Mutational analysis of a nanobody against human NLRP10

The nanobody covers a surface of human NLRP10 (NACHT, LRR and PYD domains-containing protein 10) where helices, strands and loops from distant parts of the sequence meet. All structures here are predicted, and every statement about binding is inferred from them rather than measured.

Target sequence: SLVVLQGSAGTGKTTLARKMVLDWATGTLYPGRFDYVFYVSCKEVVLLLESKLEQLLFWCCGDNQAPVTEILRQPERLLFILDGFDELQRPFEEKLKKRGLSPKESLLHLLIRRHTLPTCSLLITTRPLALRNLEPLLKQARHVHILGFSEEERARYFSSYFTDEKQADRAFDIVQKNDILYKACQVPGICWVVCSWLQGQMERGKVVLETPRNSTDIFMAYVSTFLPPDDDGGCSELSRHRVLRSLCSLAAEGIQHQRFLFEEAELRKHNLDGPRLAAFLSSNDYQLGLAIKKFYSFRHISFQDFFHAMSYLVKEDQ

Starting nanobody (VHH, 121 residues): EVQLVESGGGLVQPGGSLRLSCAASGFTFSHYAMAWYRQAPGKGRELVAGITSEGYTSYADSVKGRFTISRDNAKNTLYLQMNSLRPEDTAVYYCAAQRSAFYTWGTPDYWGQGTLVTVSS

Here is the predicted structure of the unmutated complex.
């Protein structure tokens, strides 16, 4: 079967997908149903050296000795989770063109169109905006919407996020008194941003902040809390603004070229120190042949979208 | 060189508690899913609990409610708090790491040497 799991940025699609793999491995999800579950990050597919099914399986298993013949013997007992279809990178398509292949011949498109392994199960996660590109590939798909946190789930999230029950109560009280903030926390990614922001404020000894009026204000509150501040007295507003402009520039260049993974050299091109900006950028090591290479991404696609949108305002201030 | 070193095993009476630790080095700990497996005498290894790089947890039915997996990315350490221990929990417990983005669960990239937990009266 084929299921399309859709939801706005930050609704927990990737987290759910990764938890599903773990739950399957422990026997609590789909017991006896699948012999193998493969997680495929669409933003990372560009890193594959080849676009053949065998290579995808080696990549997913982390082992060039994976029993490909055994795995493919019963394709109906396989589940592929294709996470983040909206994050499929343009350089991947350019790589295909250099090999004389069209996007229709890519492994992912052949899987989705049921031309390769037509009896396997597929779960595809995506943002709704990418459905225009996905729907023409689908034949018989069940669509599922992630709506976000219920009111009870939001309360539980705050209780689990803060180690101190009093901090959790104070943080949740602030959020409940701001209808915009409370509604925004229905989105798990935003809920995390808000909790992180409030925790950062409490750790710095700061008191109740001005009320965010929209999602932009929420992200700006986070930025103001975690972008290297004037704490050391040597960092000026100009220095913080330079780092902010660099993040906006990286995000804008990424969106313009439909890129979501960045090499360390690209960060240096934008004068960004990835390790010092862990609040905004995460890194992963990837095996590329015999080499291990580090790539950076924004902690969430919502940050890349936010900084991209912000880049138009920064350019106007030139 | 990758190393996973378990500690905290020992002899405990039924109903007792133990806390296992796994110190990791040689890889970027925060980017890996981590798990505890166990192997009772004469049996195969079974997955006991797992935790994703984002902190989501999952447990085998046999330990749900009694065991708690956790991780401290600042210390590169994985933990398993085992409460209400039973004789059937007697096994060698192994720490395992697997790349969260690319691996089928149950095929770890790295294994520890194991620590023995014995639950007997």
């Amino acid at each position: 079967s084929l299921v399309v799991l859709q939801g706005s940025a930050g609704t927990g699609k990737t987290t759910l997908a990764r938890k599903m793999v773990l739950d399957w491995a422990t026997g609590t999800l789909y017991p006896g149903r699948f012999d193998y579950v493969f997680y495929v990050s669409c933003k990372e597919v560009v890193l594959l050296l080849e676009s053949k099914l065998e290579q995808l399986l080696f990549w997913c298993c982390g082992d060039n000795q994976a029993p490909v013949t055994e795995i493919l013997r019963q394709p109906e007992r396989l589940l592929f989770i294709l996470d983040g279809f909206d994050e499929l990178q343009r350089p991947f398509e350019e790589k295909l063109k250099k090999r004389g292949l069209s996007p229709k011949e890519s492994l992912l498109h052949l899987l989705i169109r049921r031309h390769t392994l037509p009896t396997c199960s597929l779960l595809i996660t995506t943002r709704p905006l990418a459905l225009r590109n996905l729907e023409p590939l689908l034949k018989q798909a069940r669509h599922v919407h992630i709506l976000g946190f219920s009111e009870e789930e939001r309360a539980r999230y705050f209780s689990s996020y803060f180690t101190d029950e009093k901090q959790a109560d104070r943080a949740f009280d602030i959020v409940q008194k701001n209808d915009i903030l409370y509604k925004a926390c229905q989105v798990p990614g935003i809920c995390w941003v808000v909790c992180s922001w409030l925790q950062g404020q409490m750790e710095r000894g700061k008191v109740v902040l001005e009320t965010p009026r929209n999602s932009t204000d929420i992200f700006m509150a986070y930025v103001s809390t975690f972008l290297p501040p004037d704490d050391d007295g040597g960092c000026s507003e100009l220095s913080r603004h330079r780092v902010l402009r660099s993040l906006c520039s990286l995000a804008a260049e990424g969106i313009q070229h439909q890129r979501f993974l960045f090499e360390e050299a690209e960060l240096r091109k934008h004068n960004l120190d990835g390790p010092r900006l862990a609040a905004f950028l995460s890194s992963n090591d990837y095996q590329l042949g015999l080499a291990i290479k580090k790539f950076y991404s924004f902690r969430h696609i919502s940050f890349q979208d936010f900084f991209h949108a912000m880049s138009y305002l920064v350019k106007e201030d030139q | 060189e990758v190393q996973l070193v378990e500690s905290g095993g020992g002899l405990v009476q039924p109903g007792g508690s133990l806390r296992l630790s796994c110190a990791a080095s040689g890889f970027t700990f925060s980017h890996y899913a981590m798990a505890w497996y166990r192997q009772a005498p004469g049996k195969g290894r079974e997955l006991v609990a797992g935790i994703t790089s984002e902190g989501y947890t999952s447990y085998a039915d046999s330990v749900k409610g009694r065991f708690t997996i956790s991780r401290d990315n600042a210390k590169n350490t994985l933990y398993l708090q085992m409460n209400s221990l039973r004789p059937e929990d007697t096994a060698v417990y192994y720490c395992a790491a697997q790349r969260s983005a690319f691996y089928t669960w149950g095929t770890p990239d790295y294994w520890g040497q194991g620590t023995l937990v014995t639950v007997s009266s």

Numbering runs sequentially along each chain and follows no antibody scheme. All mutations are in the binder, and each mutant is built on and compared with the incumbent, the best design so far.

(1) A101G, T107Y and Y110H alter CDR3 of the starting design, which has no reliable placement from which to read contacts. With these mutations, predicted binding comes out far stronger, and the mutant becomes the incumbent. G101 forms a backbone-to-backbone hydrogen bond with target S41, Y107 rests against target C61 and P67, and H110 makes no lasting contact. Glycine may ease the approach to the target strand while tyrosine adds packing surface, but neither effect is isolated.

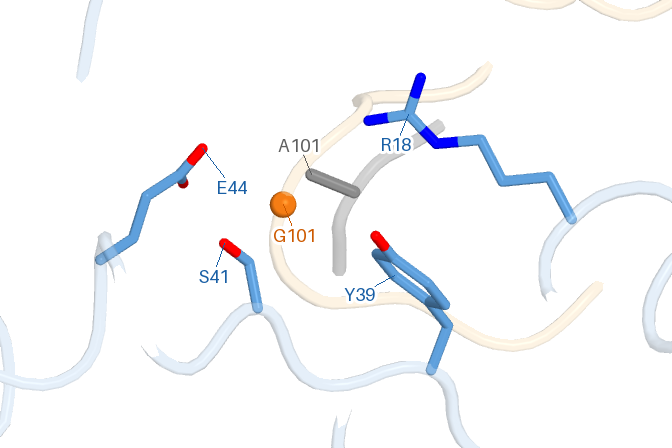
A101G beside target R18, Y39, S41 and E44, with the old side chain gray, the new one orange and target residues blue. The close-ups each come from a single predicted structure, whose polar contacts are dashed; only those that persist from model to model count as bonds in the text.

(2) S53Y in CDR2 accompanies S100E and D109R in CDR3. S53 grazes target R18, the S100 backbone hydrogen-bonds to it, and D109 has no stable partner. The binder bearing these mutations is predicted to engage the target about as tightly as the incumbent, which stays. E100 and R109 form salt bridges with target R18 and D63, respectively, while Y53 makes only glancing contact. Repulsion between E100 and target E44, and lost packing on target A25 and T26, may cancel the gains.

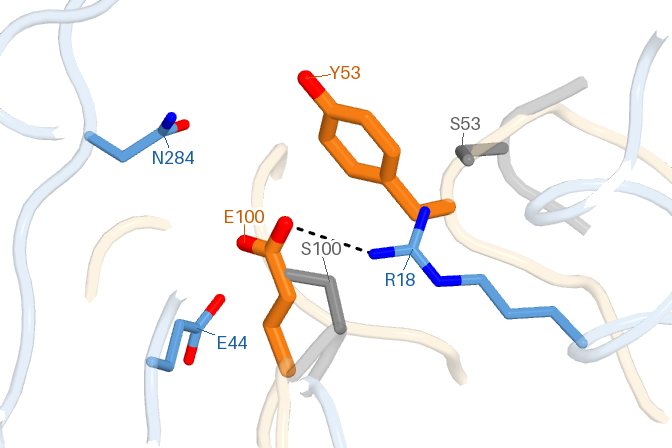
S100E and S53Y with target R18, E44 and N284.

(3) S100D and H110Y replace the CDR3 serine whose backbone bonds to target R18 and a histidine with no regular contact. In the model, the pair hurts binding greatly and is dropped. The mutant cannot be placed reliably, so no new contacts explain the loss, although position 100, being at the interface, is the likelier source.

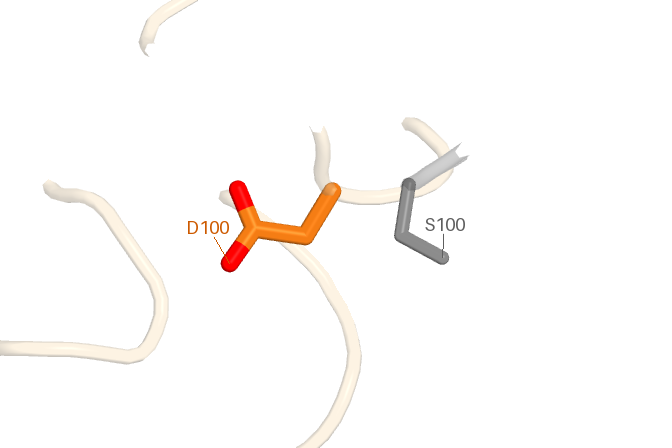
S100D, with the previous binder superimposed on the mutant's pose.

(4) D109R and H110Y change two CDR3 residues that lack steady target contacts. The computed verdict is roughly neutral for binding, and the incumbent stands. R109 hydrogen-bonds to target Q287, Y110 finds no partner, and binder Y107 gains packing against target Y36. These additions apparently contribute little.

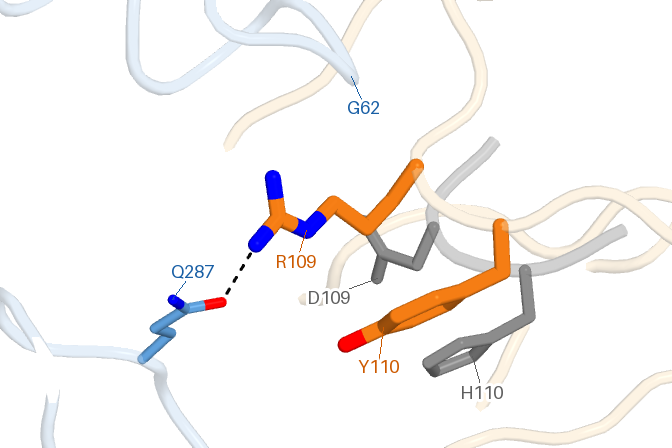
D109R and H110Y with target G62 and Q287.

(5) H110S alone replaces the same noncontacting histidine. With serine, predicted binding comes out far weaker than for the incumbent, which is retained. S110 also lacks a partner, but binder G101 loses its bond to target S41, and binder F102 loses its packing against target L48 and L56. A ring at position 110 may support the CDR3 conformation that presents these residues.

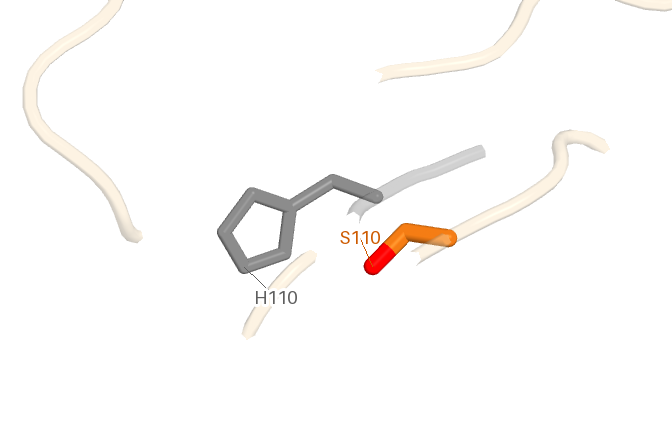
H110S in the binder's CDR3.

(6) A97R and H110Y change opposite ends of CDR3, where neither residue consistently touches the target. The resulting binder is expected to engage the target slightly more tightly, and it becomes the incumbent. Neither new residue makes a lasting contact. In CDR1, H31 gains hydrogen bonds to target R299 and the backbone of target A278, while binder T104 loses its backbone bond to target C60. The benefit seems indirect, perhaps a small shift in how the loops sit.

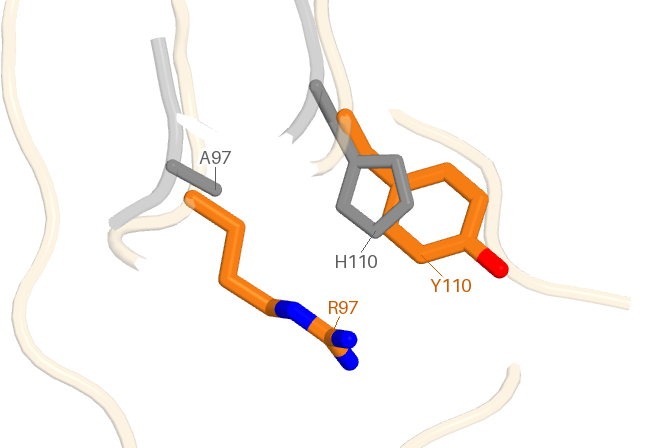
A97R and H110Y in the binder's CDR3.

(7) R97A and Y110H undo those mutations and D109R is added, all at CDR3 positions without stable target partners. On computational evaluation, the set hurts binding and is discarded. R109 forms a salt bridge with target D63, and CDR2 gains contacts with target R18, but binder H31 releases target A278 and S282. The CDR1 losses may outweigh the new interactions.

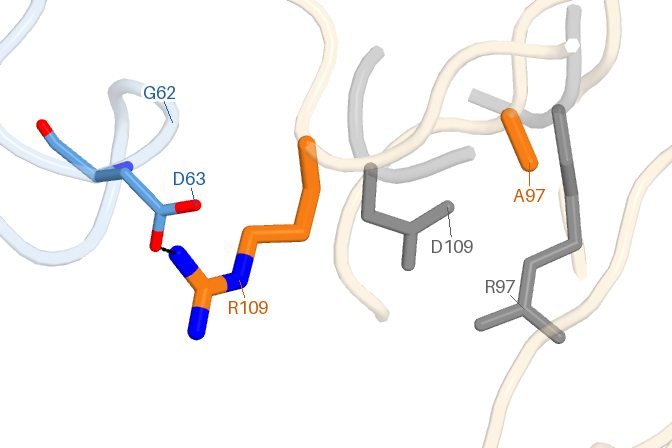
D109R and R97A with target G62 and D63.

(8) E54G removes a CDR2 side chain that packs against target T15 and forms a salt bridge with target R18, while D109R replaces the unengaged CDR3 aspartate. The predicted verdict is strongly destabilizing for binding, and neither is kept. No dependable pose emerges. Since D109R appears in roughly neutral mutants, E54G is the likelier cause, perhaps through lost charge pairing or a looser loop.

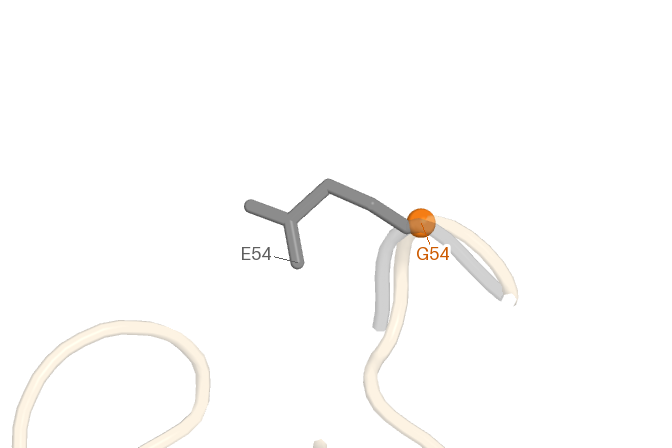
E54G, with the previous binder overlaid on the mutant's pose.

(9) R97A, Q98E and D109R alter the charges of three CDR3 residues that make no persistent contact. Modelled binding comes out weaker than for the incumbent, which remains. A97 and E98 find no partners, and R109 only brushes target G62 and Q287. Binder T104 regains its bond to target C60, but binder H31 again leaves target A278. Both mutants that remove R97 share this loss, suggesting that the arginine indirectly helps position CDR1.

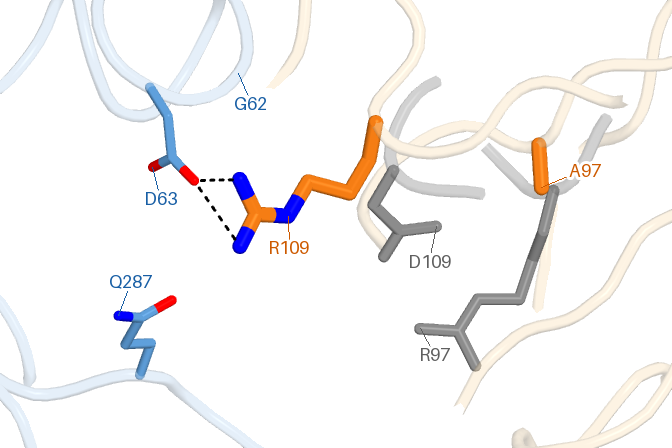
D109R and R97A with target G62, D63 and Q287.

(10) Y32H in CDR1 is paired with S58K in CDR2. Y32 hydrogen-bonds to target N284, while S58 lies against target L22 and T26 and hydrogen-bonds to target D23 and T26. This binder is predicted to engage the target far less tightly than the incumbent and is set aside. Its placement is uncertain. Lysine may be too long for the serine's snug site on the helix, although Y32H could also contribute.

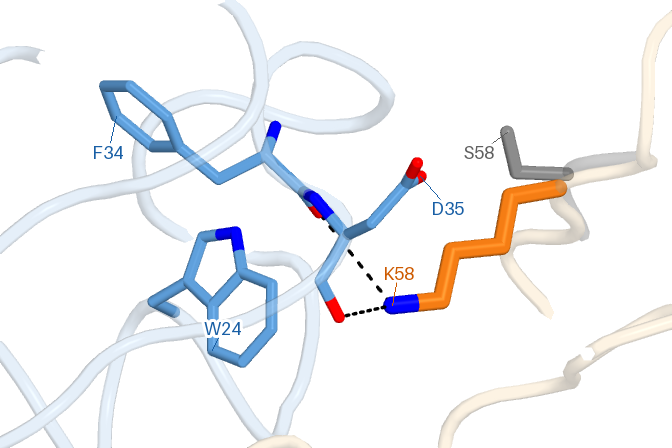
S58K with target W24, F34 and D35, the previous binder being superimposed on the mutant's pose.

(11) E54Q neutralizes the CDR2 glutamate paired with target R18, and Y107F removes the hydroxyl from a CDR3 ring lying against target C61, Q65 and P67. In the prediction, the pair hurts binding severely, and the incumbent stays. There is no trustworthy pose to inspect. Phenylalanine preserves the ring, so the parallel with E54G points tentatively to the missing negative charge.

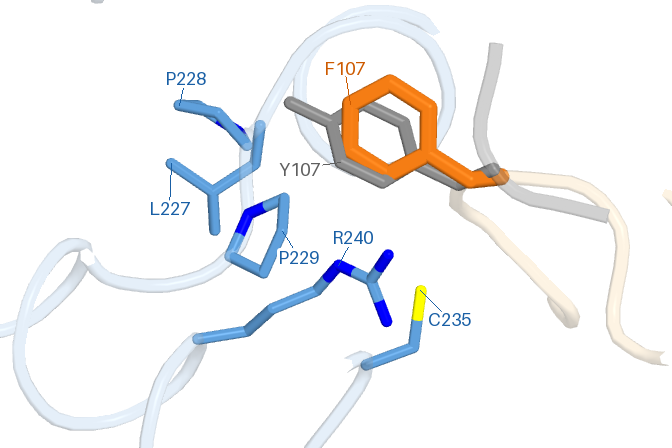
Y107F with target L227, P228, P229, C235 and R240, the previous binder being overlaid on the mutant's pose.

(12) S100E, G106N and Y107F all fall in CDR3. S100 now hydrogen-bonds to target N284, G106 has no regular partner, and Y107 touches target C61, Q65 and P67. The computed verdict is slightly stabilizing for binding, making this mutant the incumbent. E100 keeps the bond to target N284, although binder Y32 loses its own, and F107 still meets target C61 and P67. N106 packs against target W24 and Y36 and hydrogen-bonds to the backbone of target D35. CDR2 also gains contacts with target F149 and Y157. Asparagine plausibly fills space that glycine leaves empty, but its share of the gain is not isolated.

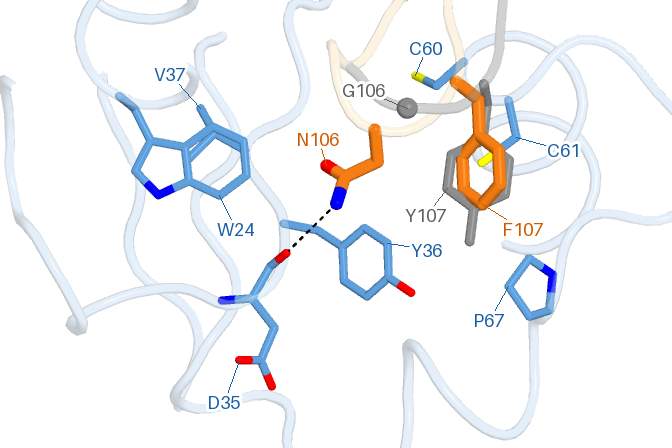
Y107F and G106N with target W24, D35, Y36, V37, C60, C61 and P67.

(13) T52V changes a CDR2 residue that skims target R18 and L22, and G101L adds a side chain where the CDR3 backbone bonds to target S41. The mutant is modelled to engage the target about as tightly as the incumbent and is not adopted. V52 remains marginal. L101 keeps the backbone bond and packs against target S41, E44 and Y286, so glycine is not required there. Lost CDR1 contacts with target A278 may offset the added packing.

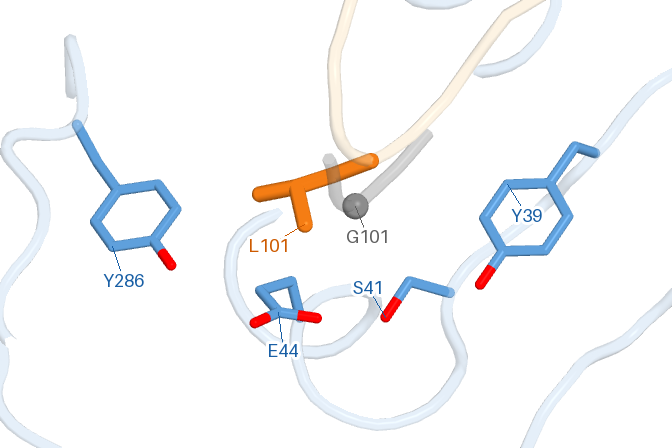
G101L with target Y39, S41, E44 and Y286.

(14) E100N replaces the CDR3 glutamate that hydrogen-bonds to target N284. It neither helps nor hurts predicted binding appreciably, so E100 stays. N100 bonds to the same residue, with some rearrangement of CDR1 and CDR2 contacts, suggesting that this position needs no negative charge.

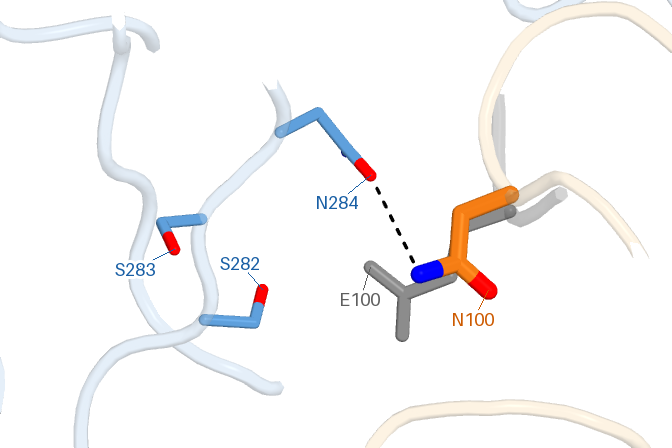
E100N with target S282, S283 and N284.

The best design overall is mutant 12, which differs from the start by A97R, S100E, A101G, G106N and T107F. Its interface is modelled with confidence, and its predicted binding is far stronger than the starting design's.

Final sequence: EVQLVESGGGLVQPGGSLRLSCAASGFTFSHYAMAWYRQAPGKGRELVAGITSEGYTSYADSVKGRFTISRDNAKNTLYLQMNSLRPEDTAVYYCARQREGFYTWNFPDYWGQGTLVTVSS

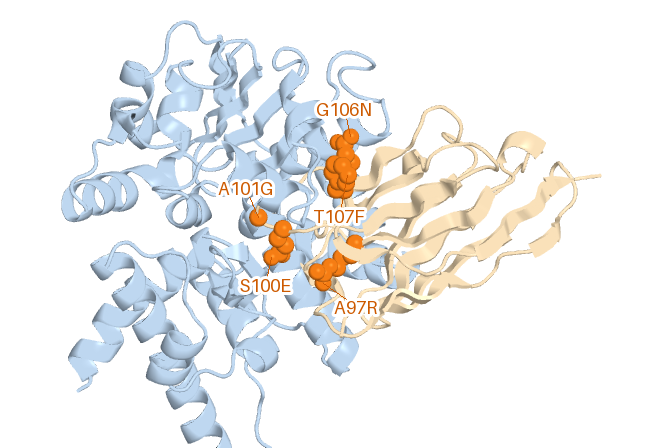
The final complex, with the target pale blue, the binder pale orange and side chains that differ from the start as orange spheres.

The predictions favor a CDR3 that pairs its backbone with the target and surrounds those bonds with aromatic side chains. Binder G101 and Y103 bond to target strand residues S41 and Y39, and binder T104 to target V37 and C60. Binder F102 occupies a largely hydrophobic patch including target V40, V45, L48, L56 and W59, while binder W105 covers target V21, L22 and A25. Position 107 suits tyrosine or phenylalanine, 106 suits asparagine, and 101 accepts glycine or leucine. Serine, glutamate or asparagine at 100 can bond to target N284.

Around this core, the models favor H31 against target A278 and R299, a small hydrogen-bonding residue at 58, and glutamate at 54, although the final pose engages E54 through its backbone rather than a salt bridge. Arginine at 97 and a ring at 110 appear to help indirectly. The predictions argue against serine at 110 and, less certainly because other mutations accompany them, against aspartate at 100, an uncharged residue at 54, and lysine at 58 with histidine at 32. Extra contacts alone are a poor guide: arginine at 109 can reach the target, yet no mutant carrying it improves predicted binding.